A single tryptophan sits among the small nonpolar residues of the largely helical site examined here, on a DUF3572 domain-containing protein. The binder was a 77-residue minibinder that faced this site with helices 1 and 3. All structures and binding effects were computed rather than measured.

Target sequence: MRQDEAEVIGVQALGWIAAKDDLLDVFMGSSGVGLDMMRENAQDPEFLASVLDFLCLDDAWVTEFCESHDLPTDRPMRARQALPGGQQVHWT

Starting binder sequence: PDPDEVIDFLFALLDILIEILRRMFDDEDDEEIEELMREVIEWHRRRRRGRGDRRYLRRDAYKIFEELARAVAERQD

A model of the two together, with the target as the first chain:
Amino acid sequence: MRQDEAEVIGVQALGWIAAKDDLLDVFMGSSGVGLDMMRENAQDPEFLASVLDFLCLDDAWVTEFCESHDLPTDRPMRARQALPGGQQVHWT
Amino acid sequence: PDPDEVIDFLFALLDILIEILRRMFDDEDDEEIEELMREVIEWHRRRRRGRGDRRYLRRDAYKIFEELARAVAERQD
Repeated sequence: MRQDEAEVIGVQALGWIAAKDDLLDVFMGSSGVGLDMMRENAQDPEFLASVLDFLCLDDAWVTEFCESHDLPTDRPMRARQALPGGQQVHWT
Repeated sequence: PDPDEVIDFLFALLDILIEILRRMFDDEDDEEIEELMREVIEWHRRRRRGRGDRRYLRRDAYKIFEELARAVAERQD
């Protein structure tokens, strides 16, 4: 997967999180950034990698996101691997 | 966060997604992707001007993300 393709997945994940009030609050609390910073960093591959890391914390979130976007459920993890720091496999 | 700020953020993400897609297809002549991007931009403009119910604006923005994602996935085969 190319990094550009992974960035698209990352932006989609960010939008999905932002559409869910409870999840958006959890993301902002854990990352320490607000909507203005998210807007500024939304094209930054390192920031998008952190968005996918957050999404992948919960299998139900990954499943719901992928169903909403008609994606294979392994797509967010594969996109994460194409972004900066993507070869950390500590949790598997 | 304020619901209006979230809606504005989603519209900003659509602009960013369009810019990423333009970079991805800069070397390709893909009329179908260009037409889809044009429809999304026009829809975005109408919704930004529109008097639509704010409940539906959030859902409509999310639906546009789905359509763009599907189009990109079809092109990556």

Each variant was compared with the reference, the best design up to that point. Substitutions always refer to the binder.

## Variant 1

Grafting L to W at position 10, L to M at position 17 and I to R at position 20 onto the starting design improved its predicted grip. W10 lay against target G15, A18 and A19, where leucine had only grazed the first two; such small residues plausibly leave room for a broad ring. M17 kept target V11 but lost V8, and R20 replaced nonpolar contacts with a salt bridge to target E7. The substitutions, whose effects were not separated, formed the new reference.

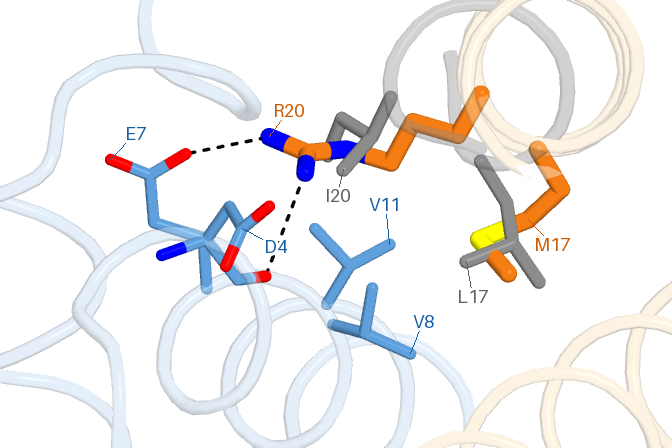
I to R at position 20 and L to M at position 17 near target D4, E7, V8 and V11, with old side chains gray, new ones orange and target residues blue. Dashes in these pictures mark polar contacts in a single prediction; the discussion ignores those that don't recur across predictions.

## Variant 2

E to R at position 74 was predicted to preserve affinity. Neither side chain on helix 3 engaged the target steadily, and the charge reversal was not kept.

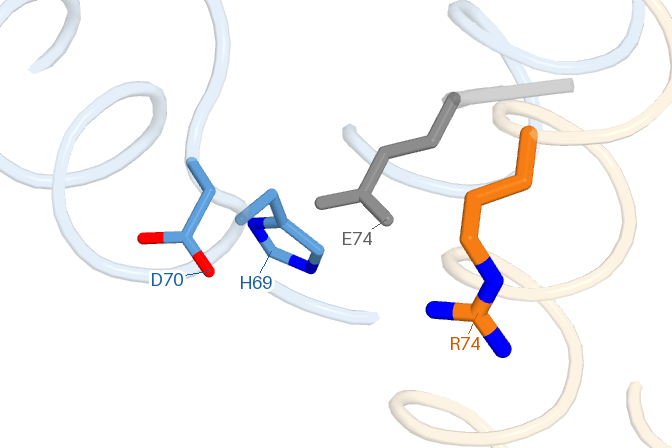
E to R at position 74, with target H69 and D70.

## Variant 3

For E to N at position 66 with Q to M at position 76, the predicted binding call was an improvement. N66 gave up a hydrogen bond to target H69. Near the end of helix 3, M76 reached target D4, E5 and V8, whereas glutamine had met only E5. This wider nonpolar contact may explain the gain, although it was not tested alone. Both substitutions were carried forward.

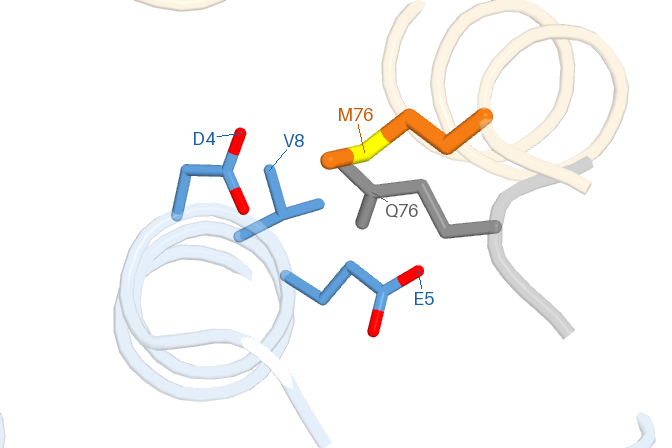
Q to M at position 76, with target D4, E5 and V8.

## Variant 4

Introducing R to K at position 20, R to W at position 58 and F to M at position 65 loosened the modelled grip. K20 retained the salt bridge to target E7, but W58 traded the one to target D21 for contact with A19. M65 only skimmed target V11, Q12 and G15, which the phenyl ring had covered. Either loss could have contributed, and the reference stood.

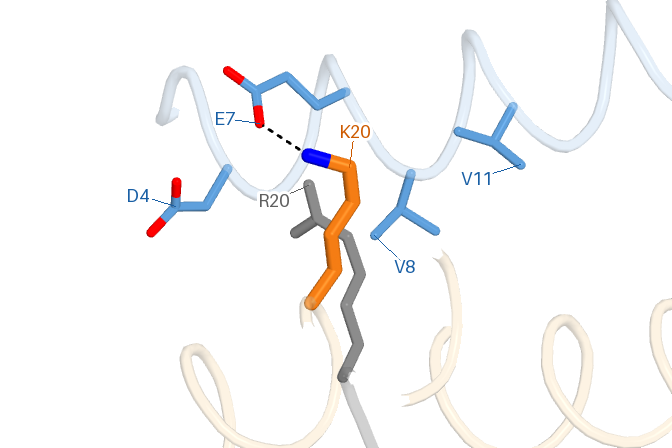
R to K at position 20, with target D4, E7, V8 and V11.

## Variant 5

F to L at position 9, L to M at position 13 and I to T at position 16 were together predicted to reduce affinity sharply. L9 kept target M38 and R39 but lost L14, A18 and L35. M13 gained firmer contact with target V11, L14 and G15, while T16 left target A42, met V11 and hydrogen-bonded to Q43. No single cause could be assigned within this rejected helix 1 variant.

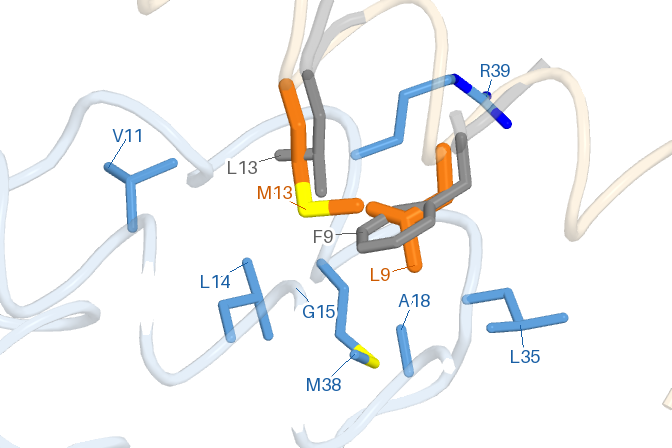
F to L at position 9 and L to M at position 13, with target V11, L14, A18, L35, M38 and R39.

## Variant 6

With F to W at position 9, computed binding was much weaker. Tryptophan touched the same target residues as phenylalanine (L14, A18, L35, M38 and R39), but binder V6 lost target L35 and binder R58 lost its salt bridge. The larger ring may have pushed the binder out of place, and it was discarded.

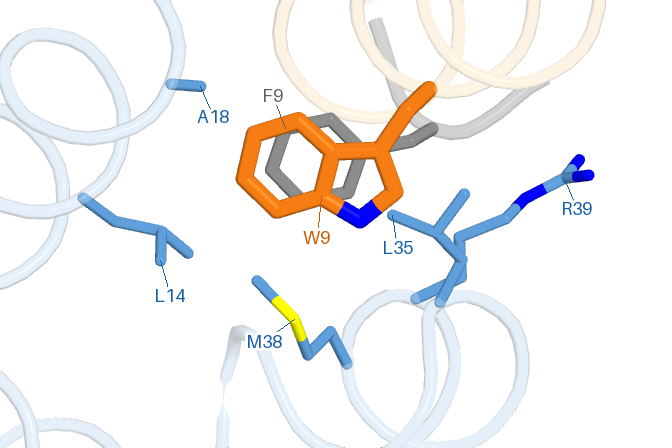
F to W at position 9, with target L14, A18, L35, M38 and R39.

## Variant 7

Adding F to Y at position 9, F to V at position 65 and V to A at position 72 greatly loosened the predicted grip. No reliable binding arrangement emerged, so new contacts could not be read. The variant had added a hydroxyl at a mostly nonpolar patch and shortened the side chains facing target V11 and V8. It was dropped.

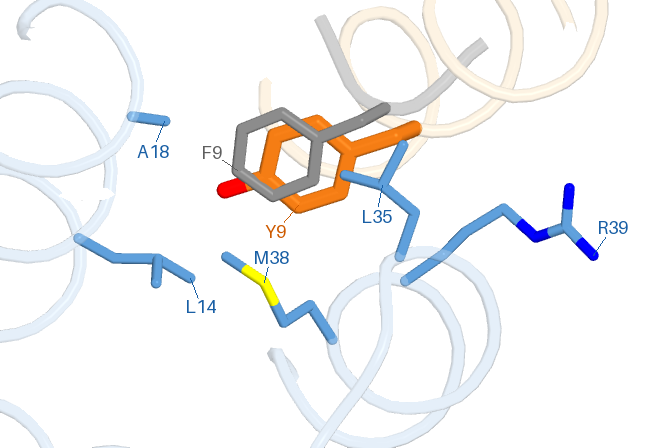
F to Y at position 9, with target L14, A18, L35, M38 and R39.

## Variant 8

R to E at position 20 was predicted to reduce affinity. The salt bridge to target E7 and the contact with V8 gave way to two carboxylates in close proximity. Repulsion was the likely cause, and arginine stayed.

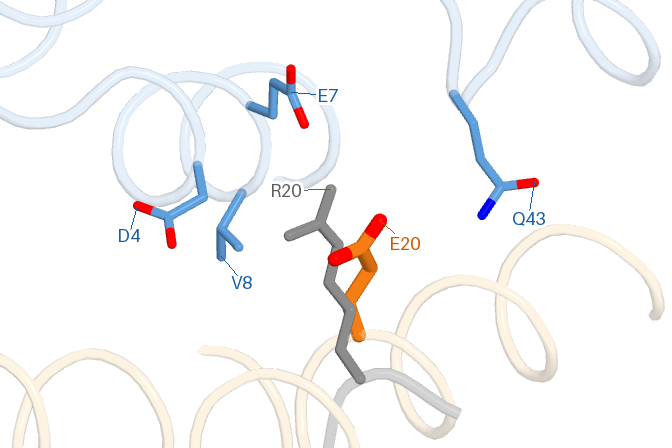
R to E at position 20, with target D4, E7, V8 and Q43.

## Variant 9

For A to R at position 73, the computed call was stronger binding. Alanine had made no lasting contact. Arginine reached from helix 3 to target V8 and L71 and hydrogen-bonded to target Q12 and the backbone of H69, apparently using both its nonpolar stem and its polar tip. Binder R20 also gained a hydrogen bond to the backbone of target D4. This variant became the reference.

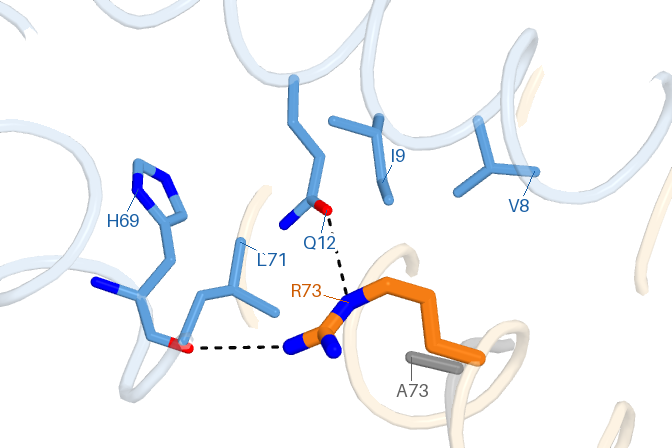
A to R at position 73, with target V8, Q12, H69 and L71.

## Variant 10

Grafting E to Q at position 5 and F to I at position 65 onto the reference greatly weakened its modelled grip. Q5 gained a hydrogen bond to target D36 and closer contact with L35, but I65 lost the ring's hold on target V11 and Q12. The shorter, branched side chain probably left a gap. Neither substitution was kept.

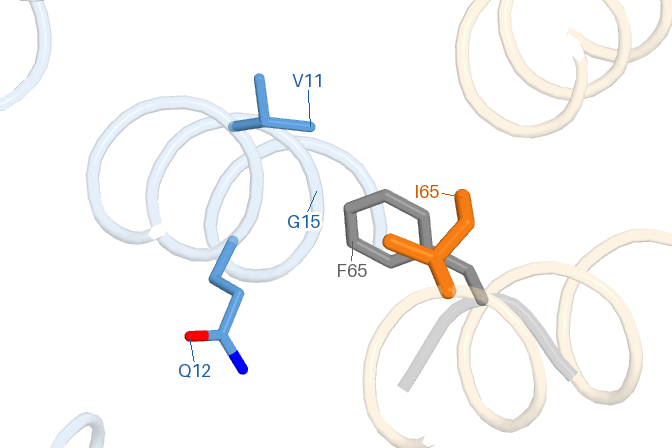
F to I at position 65, with target V11, Q12 and G15.

## Variant 11

Y to F at position 62 was expected from the model to lower affinity. The ring still met target W16 and A19 but no longer G15, and binder R20 lost its backbone hydrogen bond. Tyrosine was retained, although the contacts showed no clear role for its hydroxyl.

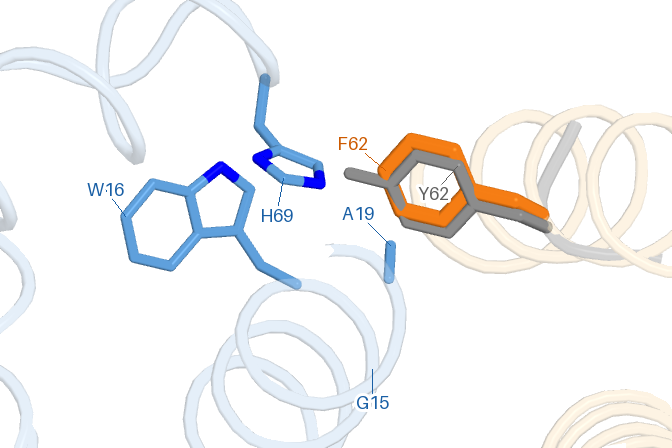
Y to F at position 62, with target G15, W16, A19 and H69.

## Variant 12

With F to Y at position 11, I to L at position 16 and R to T at position 58, predicted binding was essentially unchanged. Position 11 stayed out of the interface, and L16 matched isoleucine's contacts with target V11, A42 and Q43. T58 lost the salt bridge to target D21, suggesting that this pairing was dispensable. The reference remained.

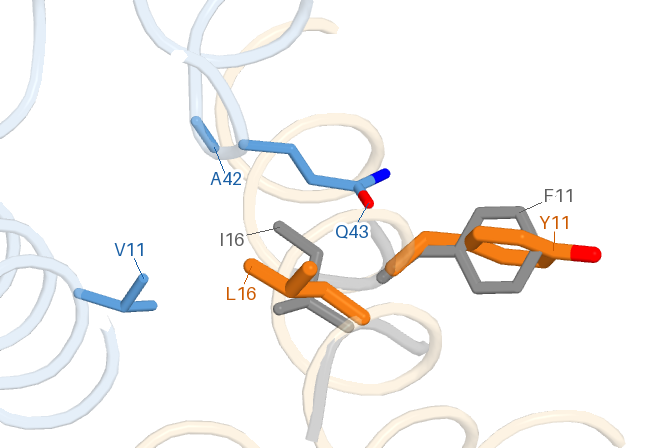
I to L at position 16 and F to Y at position 11, with target V11, A42 and Q43.

## Variant 13

Placing M to R at position 76 in the reference severely loosened its predicted grip. Despite the nearby acidic residues, arginine formed no stable interaction and forfeited methionine's contacts with target D4, E5 and V8. This spot appeared to reward packing over charge, and methionine stayed.

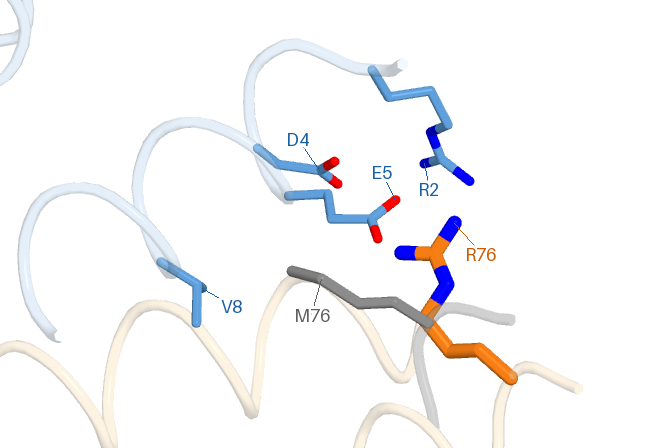
M to R at position 76, with target R2, D4, E5 and V8.

## Variant 14

F to V at position 9, E to N at position 19 and A to I at position 69 were jointly predicted to enhance affinity. V9 retained only target L35 and M38, position 19 remained uninvolved, and I69 met target Q12 as alanine had. Binder L13 settled against target L14, and binder F65 regained G15. The helices may have seated better, but the contacts did not clearly explain the gain. The whole set was carried forward.

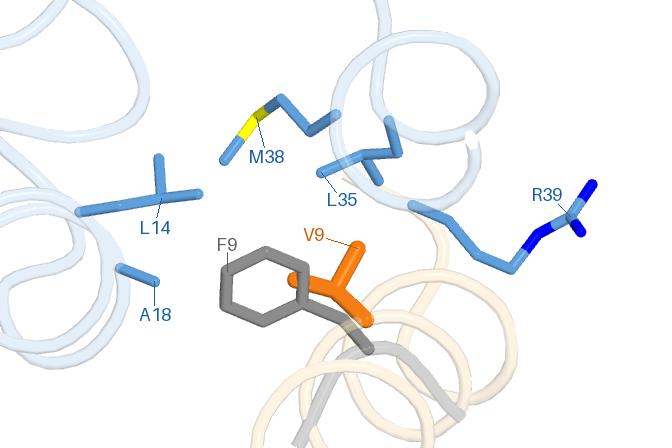
F to V at position 9, with target L14, A18, L35, M38 and R39.

## Variant 15

For P to I at position 3 with I to L at position 16, the predicted call was no real change. Position 3 stayed clear of the target, while L16 added target V11 to the contacts with A42 and Q43. Neither was adopted.

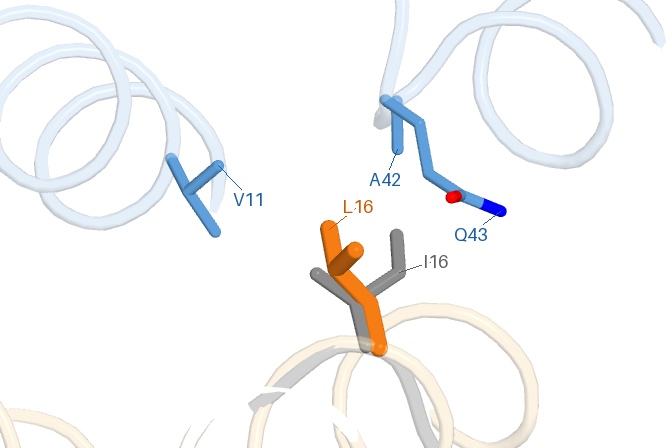
I to L at position 16, with target V11, A42 and Q43.

## Variant 16

Introducing V to A at position 6, L to F at position 13 and I to L at position 69 greatly weakened the computed grip. The original residues had contacted target L35, L14 and Q12, respectively, and the variant could not be placed on the target with confidence. Crowding by F13 was one possible, untested cause. The reference stood.

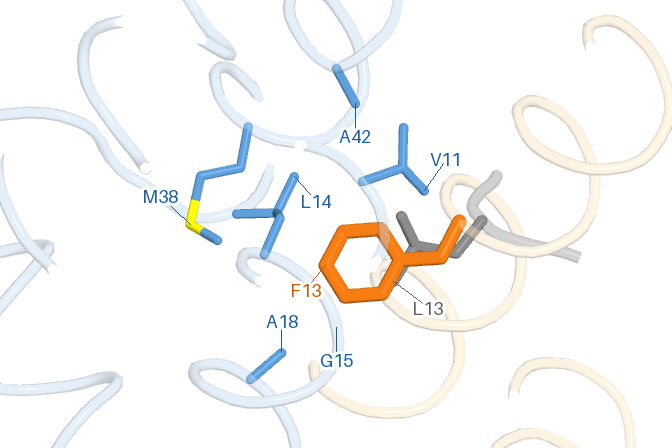
L to F at position 13, with target V11, L14, G15, A18, M38 and A42.

## Variant 17

I to L at position 16, made alone, was predicted to preserve affinity. Leucine again reached target V11 as well as A42 and Q43, without evident benefit. The two isomers seemed interchangeable, and isoleucine remained.

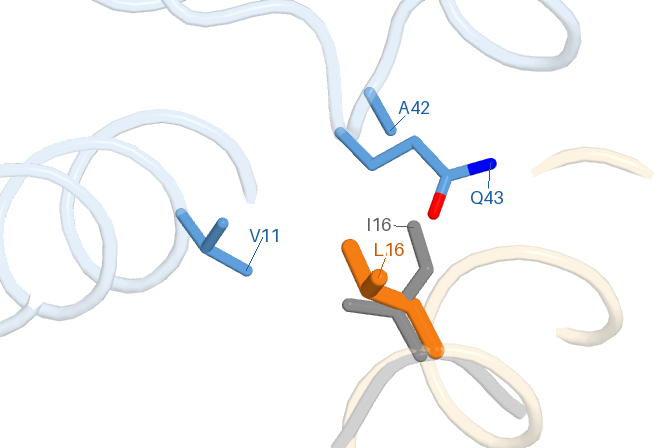
I to L at position 16, with target V11, A42 and Q43.

## Variant 18

With F to L at position 65, modelled binding was weaker. Leucine only brushed target V11 and G15 and lost Q12, while binder M76 slipped off target V8. A new hydrogen bond from binder Y62 to target H69 did not compensate. This stretch of target helix appeared to prefer the flat ring, which was kept.

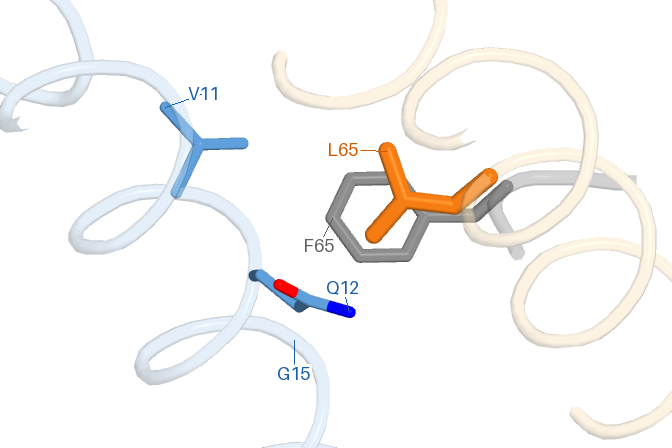
F to L at position 65, with target V11, Q12 and G15.

## Variant 19

Grafting M to A at position 37 onto the reference left its predicted grip about the same. Neither residue on helix 2 contacted the target, and the substitution was not adopted.

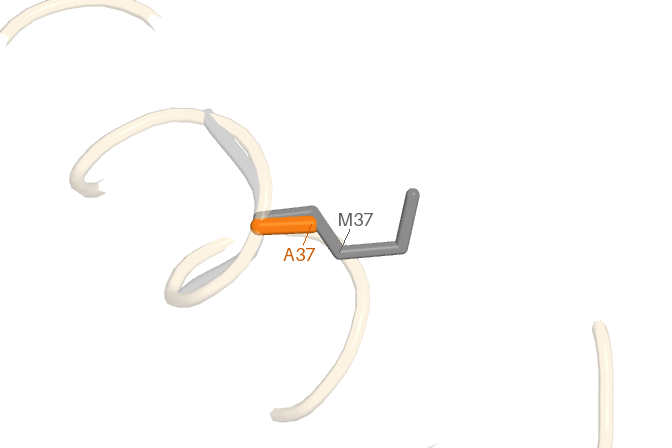
M to A at position 37, with no target residue close enough to be drawn.

## Final design and target preferences

Variant 14 was the best design overall, with a confidently modelled interface and far better predicted binding than the start. It carried V9, W10, M17, N19, R20, N66, I69, R73 and M76.

Final binder sequence: PDPDEVIDVWFALLDIMINRLRRMFDDEDDEEIEELMREVIEWHRRRRRGRGDRRYLRRDAYKIFNELIRAVRERMD

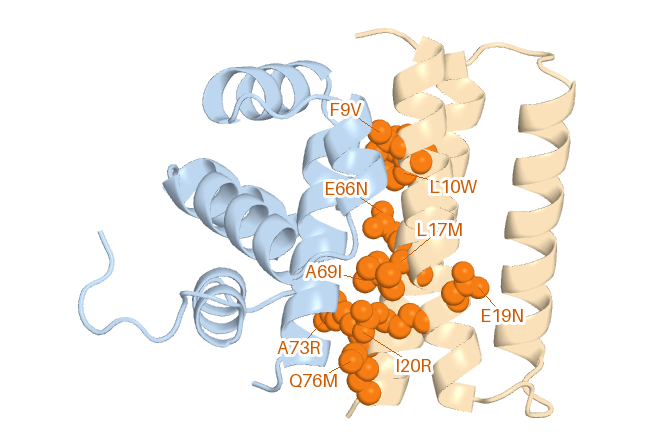
The final complex, with the target pale blue, the binder pale orange and side chains that differ from the start as orange spheres.

The predictions favored nonpolar coverage of the target helix running from V8 to A19. On binder helix 3, this meant F65 over target V11, Q12 and G15, Y62 against target W16 and A19, and M76 beside target V8. On helix 1, W10 covered target G15, A18 and A19, although it was never tested alone. Position 9 accepted F or, alongside other substitutions, V against target L35 and M38, and position 16 took I or L.

The predictions also favored a positive side chain at position 20, opposite target E7, and arginine at position 73. In the final model R73 retained contact with target L71, but it lacked its earlier hydrogen bonds and lay near the like-charged target R75.

Substitutions to avoid, on the same computed evidence, were W at position 9, E at position 20, F at position 62 and R at position 76. Every variant that replaced F65 with an aliphatic residue also fared worse, while those that altered positions 3, 11, 37 or 74, outside the interface, brought no gain.